# Shaping a nanobody against a DUF3846 domain-containing protein from Nakamurella

The target, a DUF3846 domain-containing protein from Nakamurella: MATEDTVLVIDSDGSATTVAWPAPEDGRQEALHRALGSAQAKMLRCGKGILGFFDQDGERSGRAPNSFATRAFAEQGIELGDPIFGPVVFARNPSKGSIVKALTDAQAANLLVVTGARLTG

The starting nanobody, numbered sequentially rather than by an antibody scheme: QVKLQESGGGLVQPGESLTLSCAVSVRVSSLDRMGWYRQAPGKQREMVASIFIVGIINYLDSVKGRFTVSRDNTKNTVKLQMNSLKPEDTAIYYCNADLQIGTRLYDYWGQGTQVTVSS

A model of the two together, with the target as the first chain:
């Protein structure tokens, strides 16, 4: 059993990877920035305590549409006008405080099921 | 309706500091993301700093270490502390906020405040 907290990154090709979510909260901004490849992040609530982060300029930057990650939002009844472009980082909405938390194992498993993304690592 | 009003802009010398403030017509804790953008003449608007309600903070690489974004819940404001200012920081600075209600997405902007760093 891993002792390290993680978030899930779902890419446009349907691949999913777990990414370490640092215990020191200062490291989480950098981890998010690195996973997205962009400082221009946007956040959407995905329901069931899950947040999705993505590059708000992804289409303009030429990134591929991400039908896999978009499906997670559609499962919750959220219909986006445009697809999400590029990788999406899924994390847990904090119940208190303001700090994005790692996913539970159940949340990560559910995301893989509803999106059809496949773990590659 | 969310209204944003910037203040604190002005003319300064290189190496000096300014604090920009954005007064918000709703509780800042009710917004999903607040941030600062800037636009210099003839250039595209660019994100300078943003702070998500969930604790993530992002900075433009060229301002990292010099600028600090924060929320002040007591004064119901979002601030941008700008230290070690350079002529390249000259721009109109805009406060911005995002809000998601259900499936609807909302985006709010202030009118901007001028920051000029003499060269």
């Amino acid at each position: 059993m891993a002792t390290e907290d993680t978030v899930l990154v779902i890419d446009s090709d349907g691949s999913a990877t777990t990414v370490a979510w640092p215990a020191p909260e200062d490291g989480r901004q950098e981890a998010l920035h690195r996973a997205l490849g962009s400082a221009q992040a946007k956040m959407l609530r995905c329901g069931k305590g899950i947040l999705g982060f993505f590059d708000q300029d992804g289409e303009r930057s030429g990134r591929a549409p991400n039908s896999f990650a978009t499906r997670a939002f559609a499962e919750q009844g959220i219909e986006l006008g445009d697809p999400i472009f590029g990788p999406v980082v899924f994390a847990r909405n904090p119940s208190k405080g303001s700090i994005v938390k790692a996913l539970t194992d159940a949340q990560a498993a559910n995301l893989l099921v509803v999106t059809g993304a496949r773990l590659t690592g | 309706q969310v209204k944003l009003q910037e203040s604190g802009g002005g003319l300064v010398q290189p190496g000096e500091s300014l604090t920009l403030s954005c007064a918000v017509s709703v509780r800042v804790s009710s917004l999903d993301r607040m941030g600062w953008y800037r636009q210099a003449p003839g250039k595209q608007r660019e994100m300078v700093a943003s702070i998500f309600i969930v604790g993530i903070i992002n900075y433009l690489d060229s301002v990292k270490g010099r600028f600090t974004v924060s929320r002040d819940n007591t004064k119901n404001t979002v601030k941008l502390q700008m230290n070690s200012l350079k002529p390249e920081d000259t721009a109109i600075y805009y406060c911005n906020a995002d809000l998601q209600i259900g499936t609807r997405l909302y985006d709010y902007w202030g009118q901007g405040t001028q920051v000029t760093v003499s060269s």

Every structure and outcome here comes from computer prediction, with nothing measured in a laboratory.

## 1. Ile56Val and Ile57Gln

Would you expect Ile56Val and Ile57Gln, in the binder's CDR2 loop, to improve, impair or maintain binding? They likely impair it, and the starting design stays. Both substitutions remove hydrophobic surface, but neither design settles into a reliable position on the target, so no contact can explain the difference.

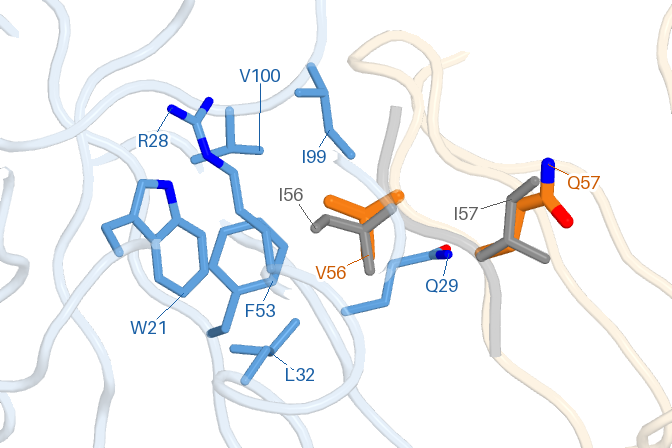
Ile56Val and Ile57Gln near target Trp21, Gln29 and Phe53, with old side chains gray, new ones orange and target residues blue. These views use one predicted model apiece and draw its polar contacts as dashes; the text follows the consensus of the predictions, so the two can differ.

## 2. Ile56Phe

Is it true that Ile56Phe strengthens binding? Yes, predicted binding improves greatly, and this becomes the best design so far.

The previously unplaced binder now docks with Phe56 against target Trp21, Phe53, Val100 and the helix residues Arg28, Gln29 and Leu32. A broad nonpolar ring suits this largely hydrophobic patch and probably anchors CDR2.

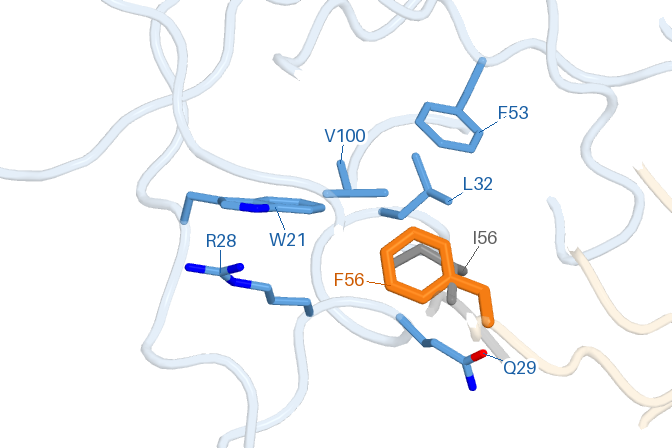
Ile56Phe among target Trp21, Arg28, Gln29, Leu32, Phe53 and Val100.

## 3. Ile57Asn and Gln100Phe

Imagine the best design so far with Ile57Asn in CDR2 and Gln100Phe in CDR3. How would its affinity compare? Predicted affinity is far lower, so both are dropped.

Binder Ile57 had a backbone hydrogen bond to target Gln29, while binder Gln100 lay against target Arg45 and bonded to its backbone. The mutant has no dependable pose. A phenyl ring cannot replace an amide's hydrogen bond, though either substitution could be responsible.

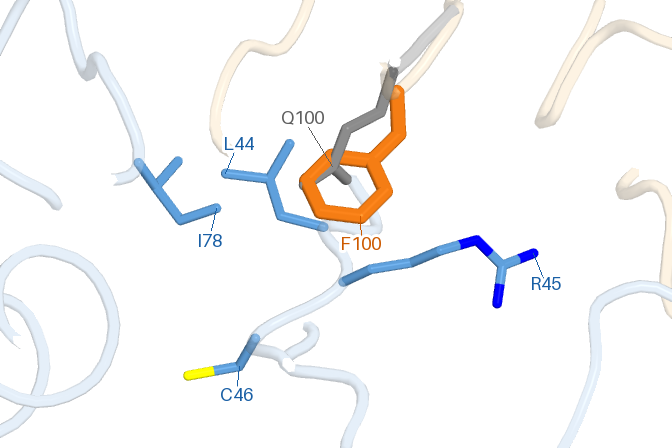
Gln100Phe, laid onto the earlier pose, near target Leu44, Arg45 and Ile78.

## 4. Val54Thr and Leu105Thr

Do Val54Thr in CDR2 and Leu105Thr in CDR3 make the binder stick better? No, predicted binding stays roughly level, and neither is kept.

Binder Thr54 retains valine's contact with target Val100 but loses Met43. Binder Leu105 rested on target Leu44, Ile78 and Leu80, whereas Thr105 only grazes Leu44. A new contact between binder Ile53 and target Gly97 may partly offset the lost packing.

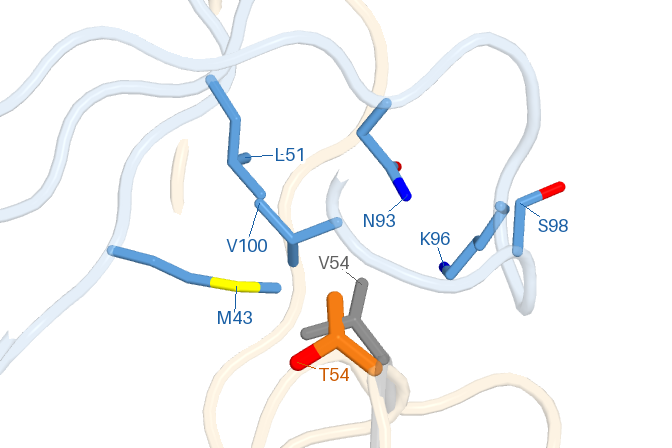
Val54Thr near target Met43, Leu51 and Val100.

## 5. Ser30Trp and Asp32Glu

Will Ser30Trp and Asp32Glu, in CDR1, help, hurt or change little? They likely hurt a great deal, and both are discarded.

Neither serine nor tryptophan at binder position 30 touches the target consistently. Binder Glu32, like aspartate, lies against target Met43 and forms a salt bridge with Arg45. These unchanged contacts do not explain the loss.

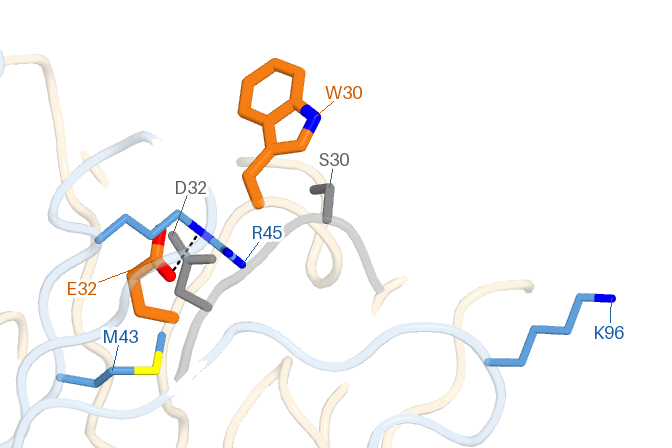
Asp32Glu and Ser30Trp, with target Met43, Arg45 and Lys96.

## 6. Val54Gln

True or false: does Val54Gln strengthen binding? False; predicted binding weakens, and valine stays.

Binder Val54 nestled against target Met43 and Val100. The mutant docks differently, with Gln54 only brushing target Lys42, Met43, Leu44 and Phe54. Since valine-shaped threonine was tolerated in mutant 4, glutamine's length may matter more than its polarity.

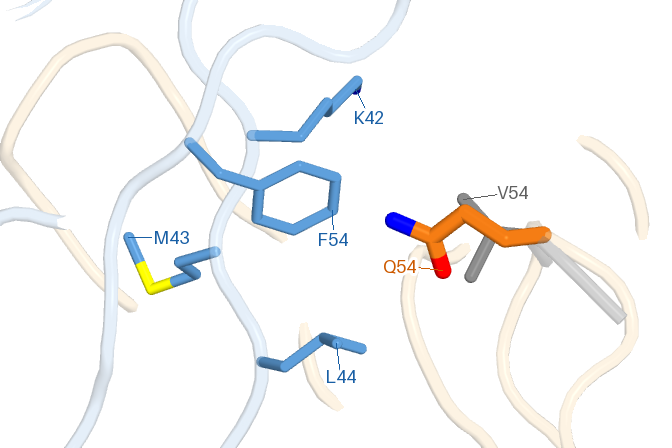
Val54Gln, with the old binder laid onto the new pose, near target Lys42, Met43, Leu44 and Phe54.

## 7. Asp32Tyr and Thr103Met

Suppose the binder gains Asp32Tyr in CDR1 and Thr103Met in CDR3. Where would its affinity fall? It is predicted to be far lower, and the pair is set aside.

Binder Asp32 had touched target Met43 and paired with Arg45. Binder Thr103 had rested on target Gly77 and Ile78, sharing a backbone hydrogen bond with Glu79. No reliable pose remains. Tyrosine cannot form the salt bridge, and methionine might crowd the target loop, but their effects cannot be separated.

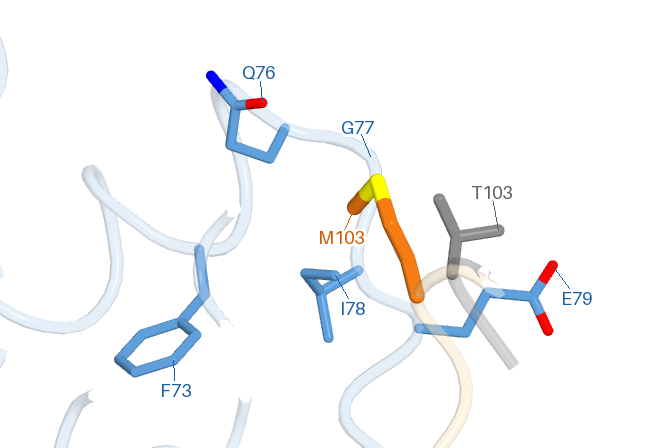
Thr103Met, laid onto the earlier pose, beside target Gly77, Ile78 and Glu79.

## 8. Ile53Val and Asn58Lys

In your view, do Ile53Val and Asn58Lys in CDR2 tighten the binder's grip? No, predicted binding is much worse, so neither carries forward.

Binder position 53 loses only a glancing contact with target Met43. Binder Asn58 had hydrogen-bonded to target His33, but the mutant docks differently, putting Lys58 against target Gly77 and Ile78. A long, charged side chain may fit poorly at the original site, although lysine is not tested alone.

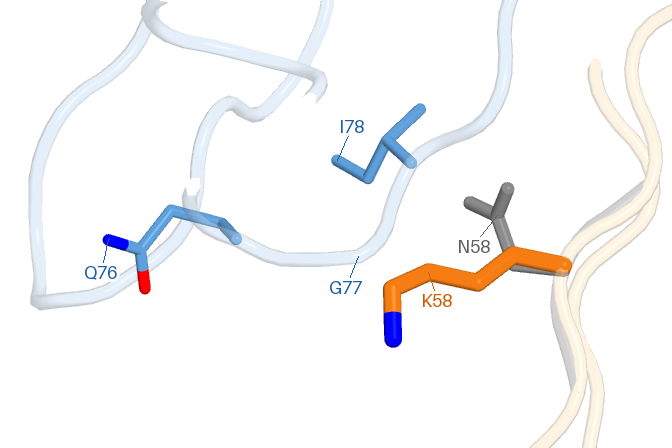
Asn58Lys, with the old binder laid onto the new pose, near target Gln76, Gly77 and Ile78.

## 9. Ile53Tyr and Asn58Gly

What would you estimate for Ile53Tyr with Asn58Gly: better, worse or similar binding? It likely stays similar, and the best design so far stands.

Binder position 53 trades a faint contact with target Met43 for faint ones with Arg45 and Ser98. Binder Gly58 loses the hydrogen bond to target His33 and only skims it and Ala39. That bond therefore seems dispensable, at least alongside Tyr53.

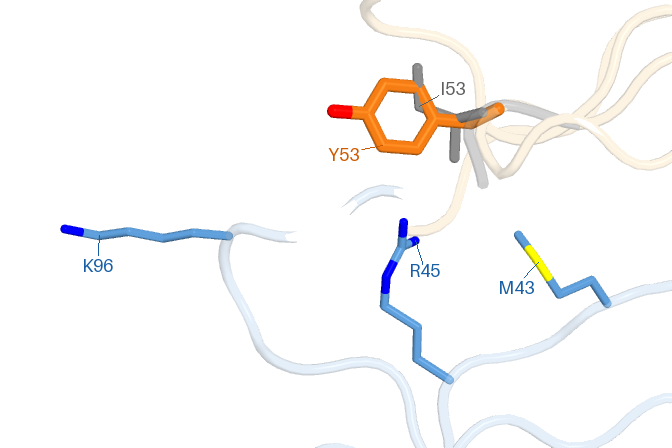
Ile53Tyr near target Met43, Arg45 and Lys96.

## 10. Phe52Arg and Gly102Ala

Is it true that Phe52Arg in CDR2 and Gly102Ala in CDR3 strengthen binding? No, predicted binding weakens sharply, and both are dropped.

Binder Phe52 had covered Ala41 and Met43 on a target strand, while binder Gly102 just reached target Ile78. The mutant finds no convincing position. Arginine puts charge against a nonpolar surface, and alanine may restrict the loop's backbone; either could contribute.

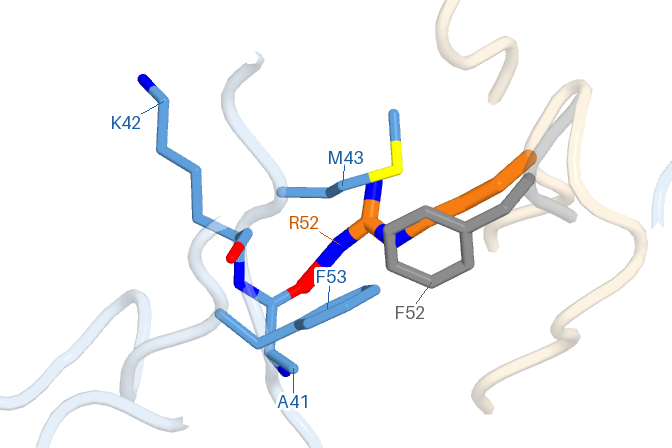
Phe52Arg beside target Ala41, Lys42, Met43 and Phe53.

## 11. Ser30His

Picture the best design so far with only Ser30His changed. How would its affinity compare? Predicted affinity is comparable, and serine stays.

Neither side chain holds a lasting target contact, suggesting that this CDR1 position lies outside the interface. Elsewhere, binder Thr103 loses its backbone hydrogen bond to target Glu79 at no evident cost.

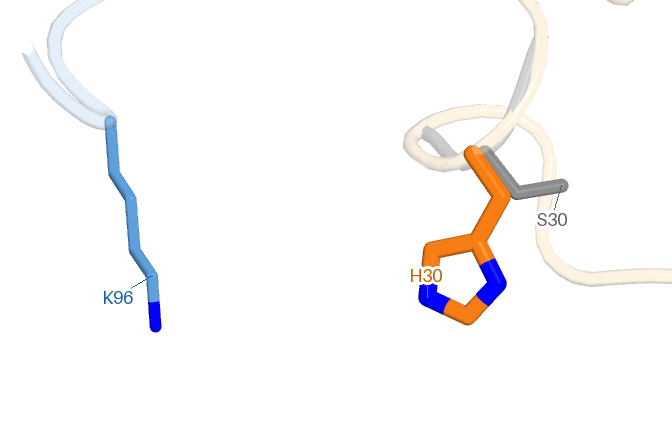
Ser30His, with target Lys96.

## 12. Arg33Thr and Leu99Arg

Would Arg33Thr in CDR1 and Leu99Arg in CDR3 make the binder hold better? Yes, predicted binding improves greatly, making this the best design so far.

Binder Arg33 grazed target Ala41 and Gln56, and Thr33 merely grazes Met43. Binder position 99 has no stable target contact before or after. The contacts do not account for the gain. Removing a bulky positive residue near the strand bearing target Lys42 might help, but neither substitution is tested alone.

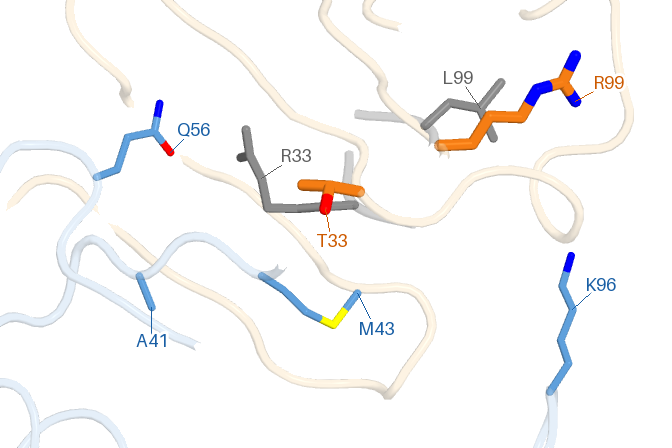
Arg33Thr and Leu99Arg, with target Ala41, Met43, Gln56 and Lys96.

## 13. Phe52Ile and Phe56Met

Do you expect Phe52Ile and Phe56Met to improve, impair or maintain binding? They likely impair it severely, so both rings stay.

Binder Ile52 reaches the same target residues as phenylalanine: Ala41, Lys42, Met43 and Phe53. Binder Met56 keeps target Trp21, Leu32, Phe53 and Val100 but loses Arg28 and Gln29. Binder Asn58 gains a contact with target Gln40 and a hydrogen bond to the Ala41 backbone. Looser packing at either substituted position may outweigh those additions.

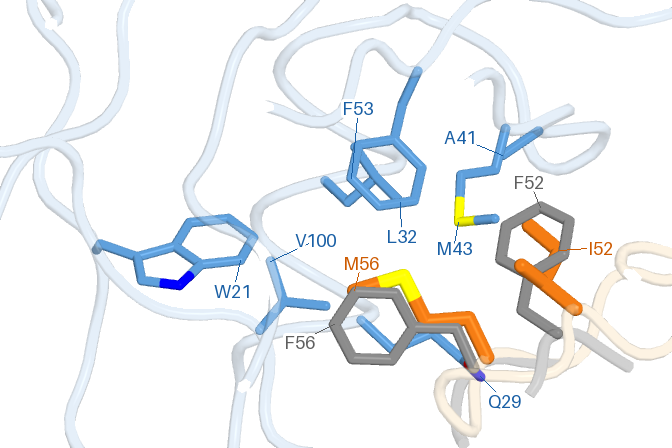
Phe56Met and Phe52Ile among target Trp21, Gln29, Leu32, Ala41, Met43, Phe53 and Val100.

## 14. Asp32Glu and Asn58Thr

True or false: do Asp32Glu and Asn58Thr strengthen binding? False; predicted binding is far weaker, and neither is kept.

Binder Glu32 preserves the salt bridge to target Arg45 and adds packing there and on Met43. Binder Thr58 rests on target Gln29 and His33, without asparagine's His33 hydrogen bond or Ala41 contact. Elsewhere, binder Val54 gains target Leu51, binder Asn96 and Asp98 make new contacts with target Lys42, and binder Leu105 loses target Leu80.

Both mutants carrying Glu32 fare badly, hinting that its extra length is unwelcome, though it never appears alone.

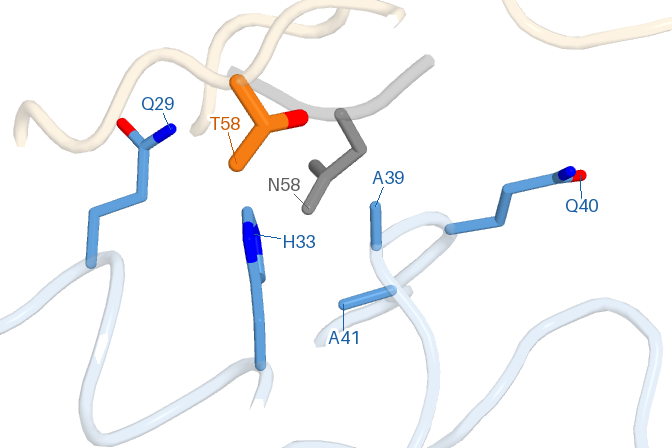
Asn58Thr near target Gln29, His33 and Ala41.

## 15. Ser29Asp

Imagine changing only Ser29Asp, in CDR1. What happens to affinity? It is predicted to be roughly unchanged, and the substitution is not adopted.

Binder Ser29 only brushed target Lys96. Aspartate could in principle pair with that lysine, but it makes no consistent contact, probably because this position is too peripheral.

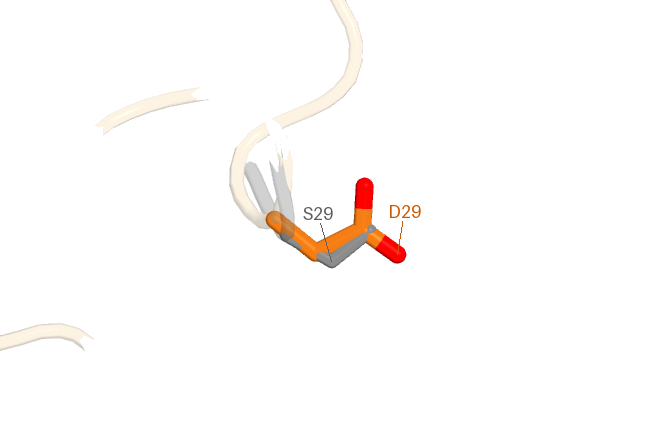
Ser29Asp, with no target residue close enough to be drawn.

## 16. Phe56Leu and Asp98Tyr

Do Phe56Leu in CDR2 and Asp98Tyr in CDR3 make the binder stick better? Yes, predicted binding improves, and this becomes the best design so far.

Binder Leu56 gives up target Trp21 and Leu32 but keeps Arg28, Gln29, Phe53 and Val100. Binder position 98 exchanges a salt bridge with target Lys42 for packing on Lys42 and Leu44, where a ring can cover nonpolar carbons. Binder Val54 also gains target Leu51 and Pro94, and the backbone of binder Gln100 bonds to target Arg45. The pair may seat the binder more snugly, but neither substitution can be credited alone.

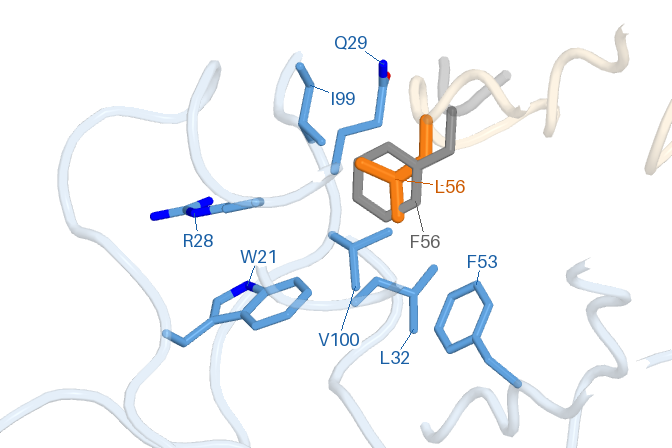
Phe56Leu among target Trp21, Arg28, Gln29, Leu32, Phe53 and Val100.

## 17. Asn58Arg

Will Asn58Arg raise, lower or preserve binding? It likely lowers it greatly, so asparagine stays.

Binder Arg58 still lies against and hydrogen-bonds to target His33, and adds a bond to the target's Gln29 backbone, but the pose shifts. As with lysine in mutant 8, a long positive side chain seems to displace the binder, which may cost more than an extra bond returns.

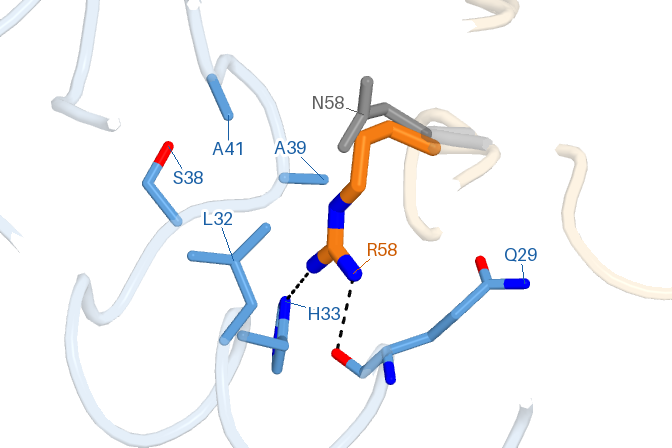
Asn58Arg near target Gln29, Leu32 and His33.

## 18. Asp32Pro

Is it true that Asp32Pro strengthens binding? No, predicted binding is far weaker, and aspartate stays.

The binder loses its salt bridge to target Arg45 and no longer docks reliably. Proline removes the charge and may also distort CDR1. Charge is perhaps not the whole story, since both Glu32 mutants kept the bridge and still fared poorly.

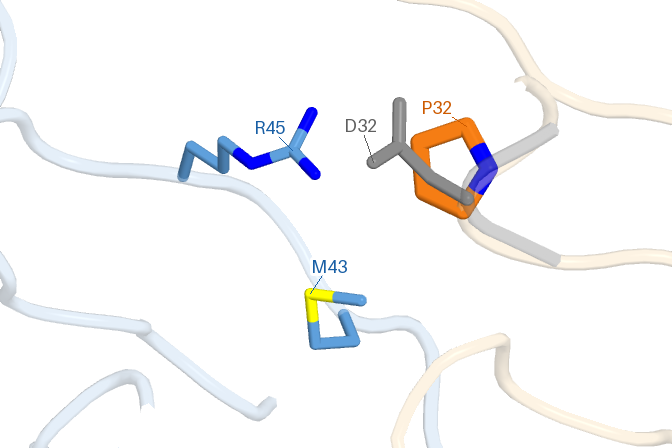
Asp32Pro beside target Met43 and Arg45.

## What this target wants from a binder

The best design overall is mutant 16, which differs from the start by Arg33Thr, Ile56Leu, Asp98Tyr and Leu99Arg. It has a confidently modelled interface and far better predicted binding.

Its sequence: QVKLQESGGGLVQPGESLTLSCAVSVRVSSLDTMGWYRQAPGKQREMVASIFIVGLINYLDSVKGRFTVSRDNTKNTVKLQMNSLKPEDTAIYYCNAYRQIGTRLYDYWGQGTQVTVSS

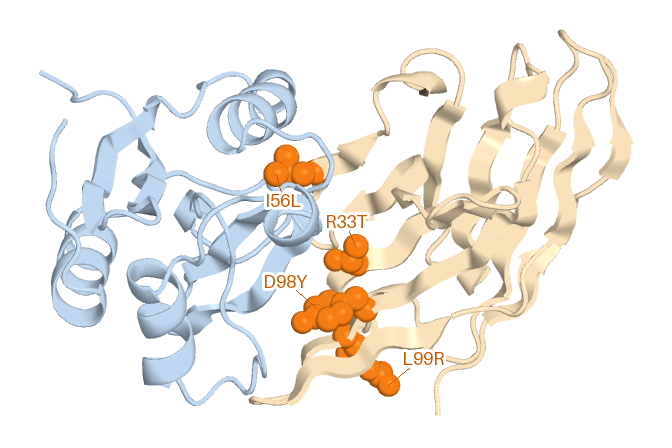
The final complex, with the target pale blue, the binder pale orange and side chains that differ from the start as orange spheres.

The predictions favor a hydrophobic CDR2. Binder Phe52 covers target Ala41 to Met43 and Phe53, while compact Val54 meets target Met43, Leu51, Pro94 and Val100. Binder position 56 faces target Arg28, Gln29, Phe53 and Val100, and suits phenylalanine, or leucine paired with Tyr98, better than the original isoleucine.

In CDR3, the favored design places Tyr98 on target Lys42 and Leu44, Thr103 along target Gly77 to Glu79, and Leu105 on target Leu44, Ile78 and Leu80. It also carries binder Thr33 and Arg99, whose joint benefit remains unexplained.

Polar contacts complete the modelled interface. Target Arg45 pairs with the short acid of binder Asp32 and hydrogen-bonds with binder Gln100. The backbone of binder Ile57 bonds to target Gln29, and binder Asn58 to target His33. Framework residues Tyr37, Gln44 and Met47, never varied here, bond to target Gln56, Arg60 and Gln40, respectively.

The predictions argue against glutamine at binder position 54, arginine at 58 and proline at 32. Paired substitutions also cast doubt on lysine at 58, glutamate or tyrosine at 32, and losing the ring at 52. Little seems to be gained at binder positions 29 and 30, on or beyond the interface's edge.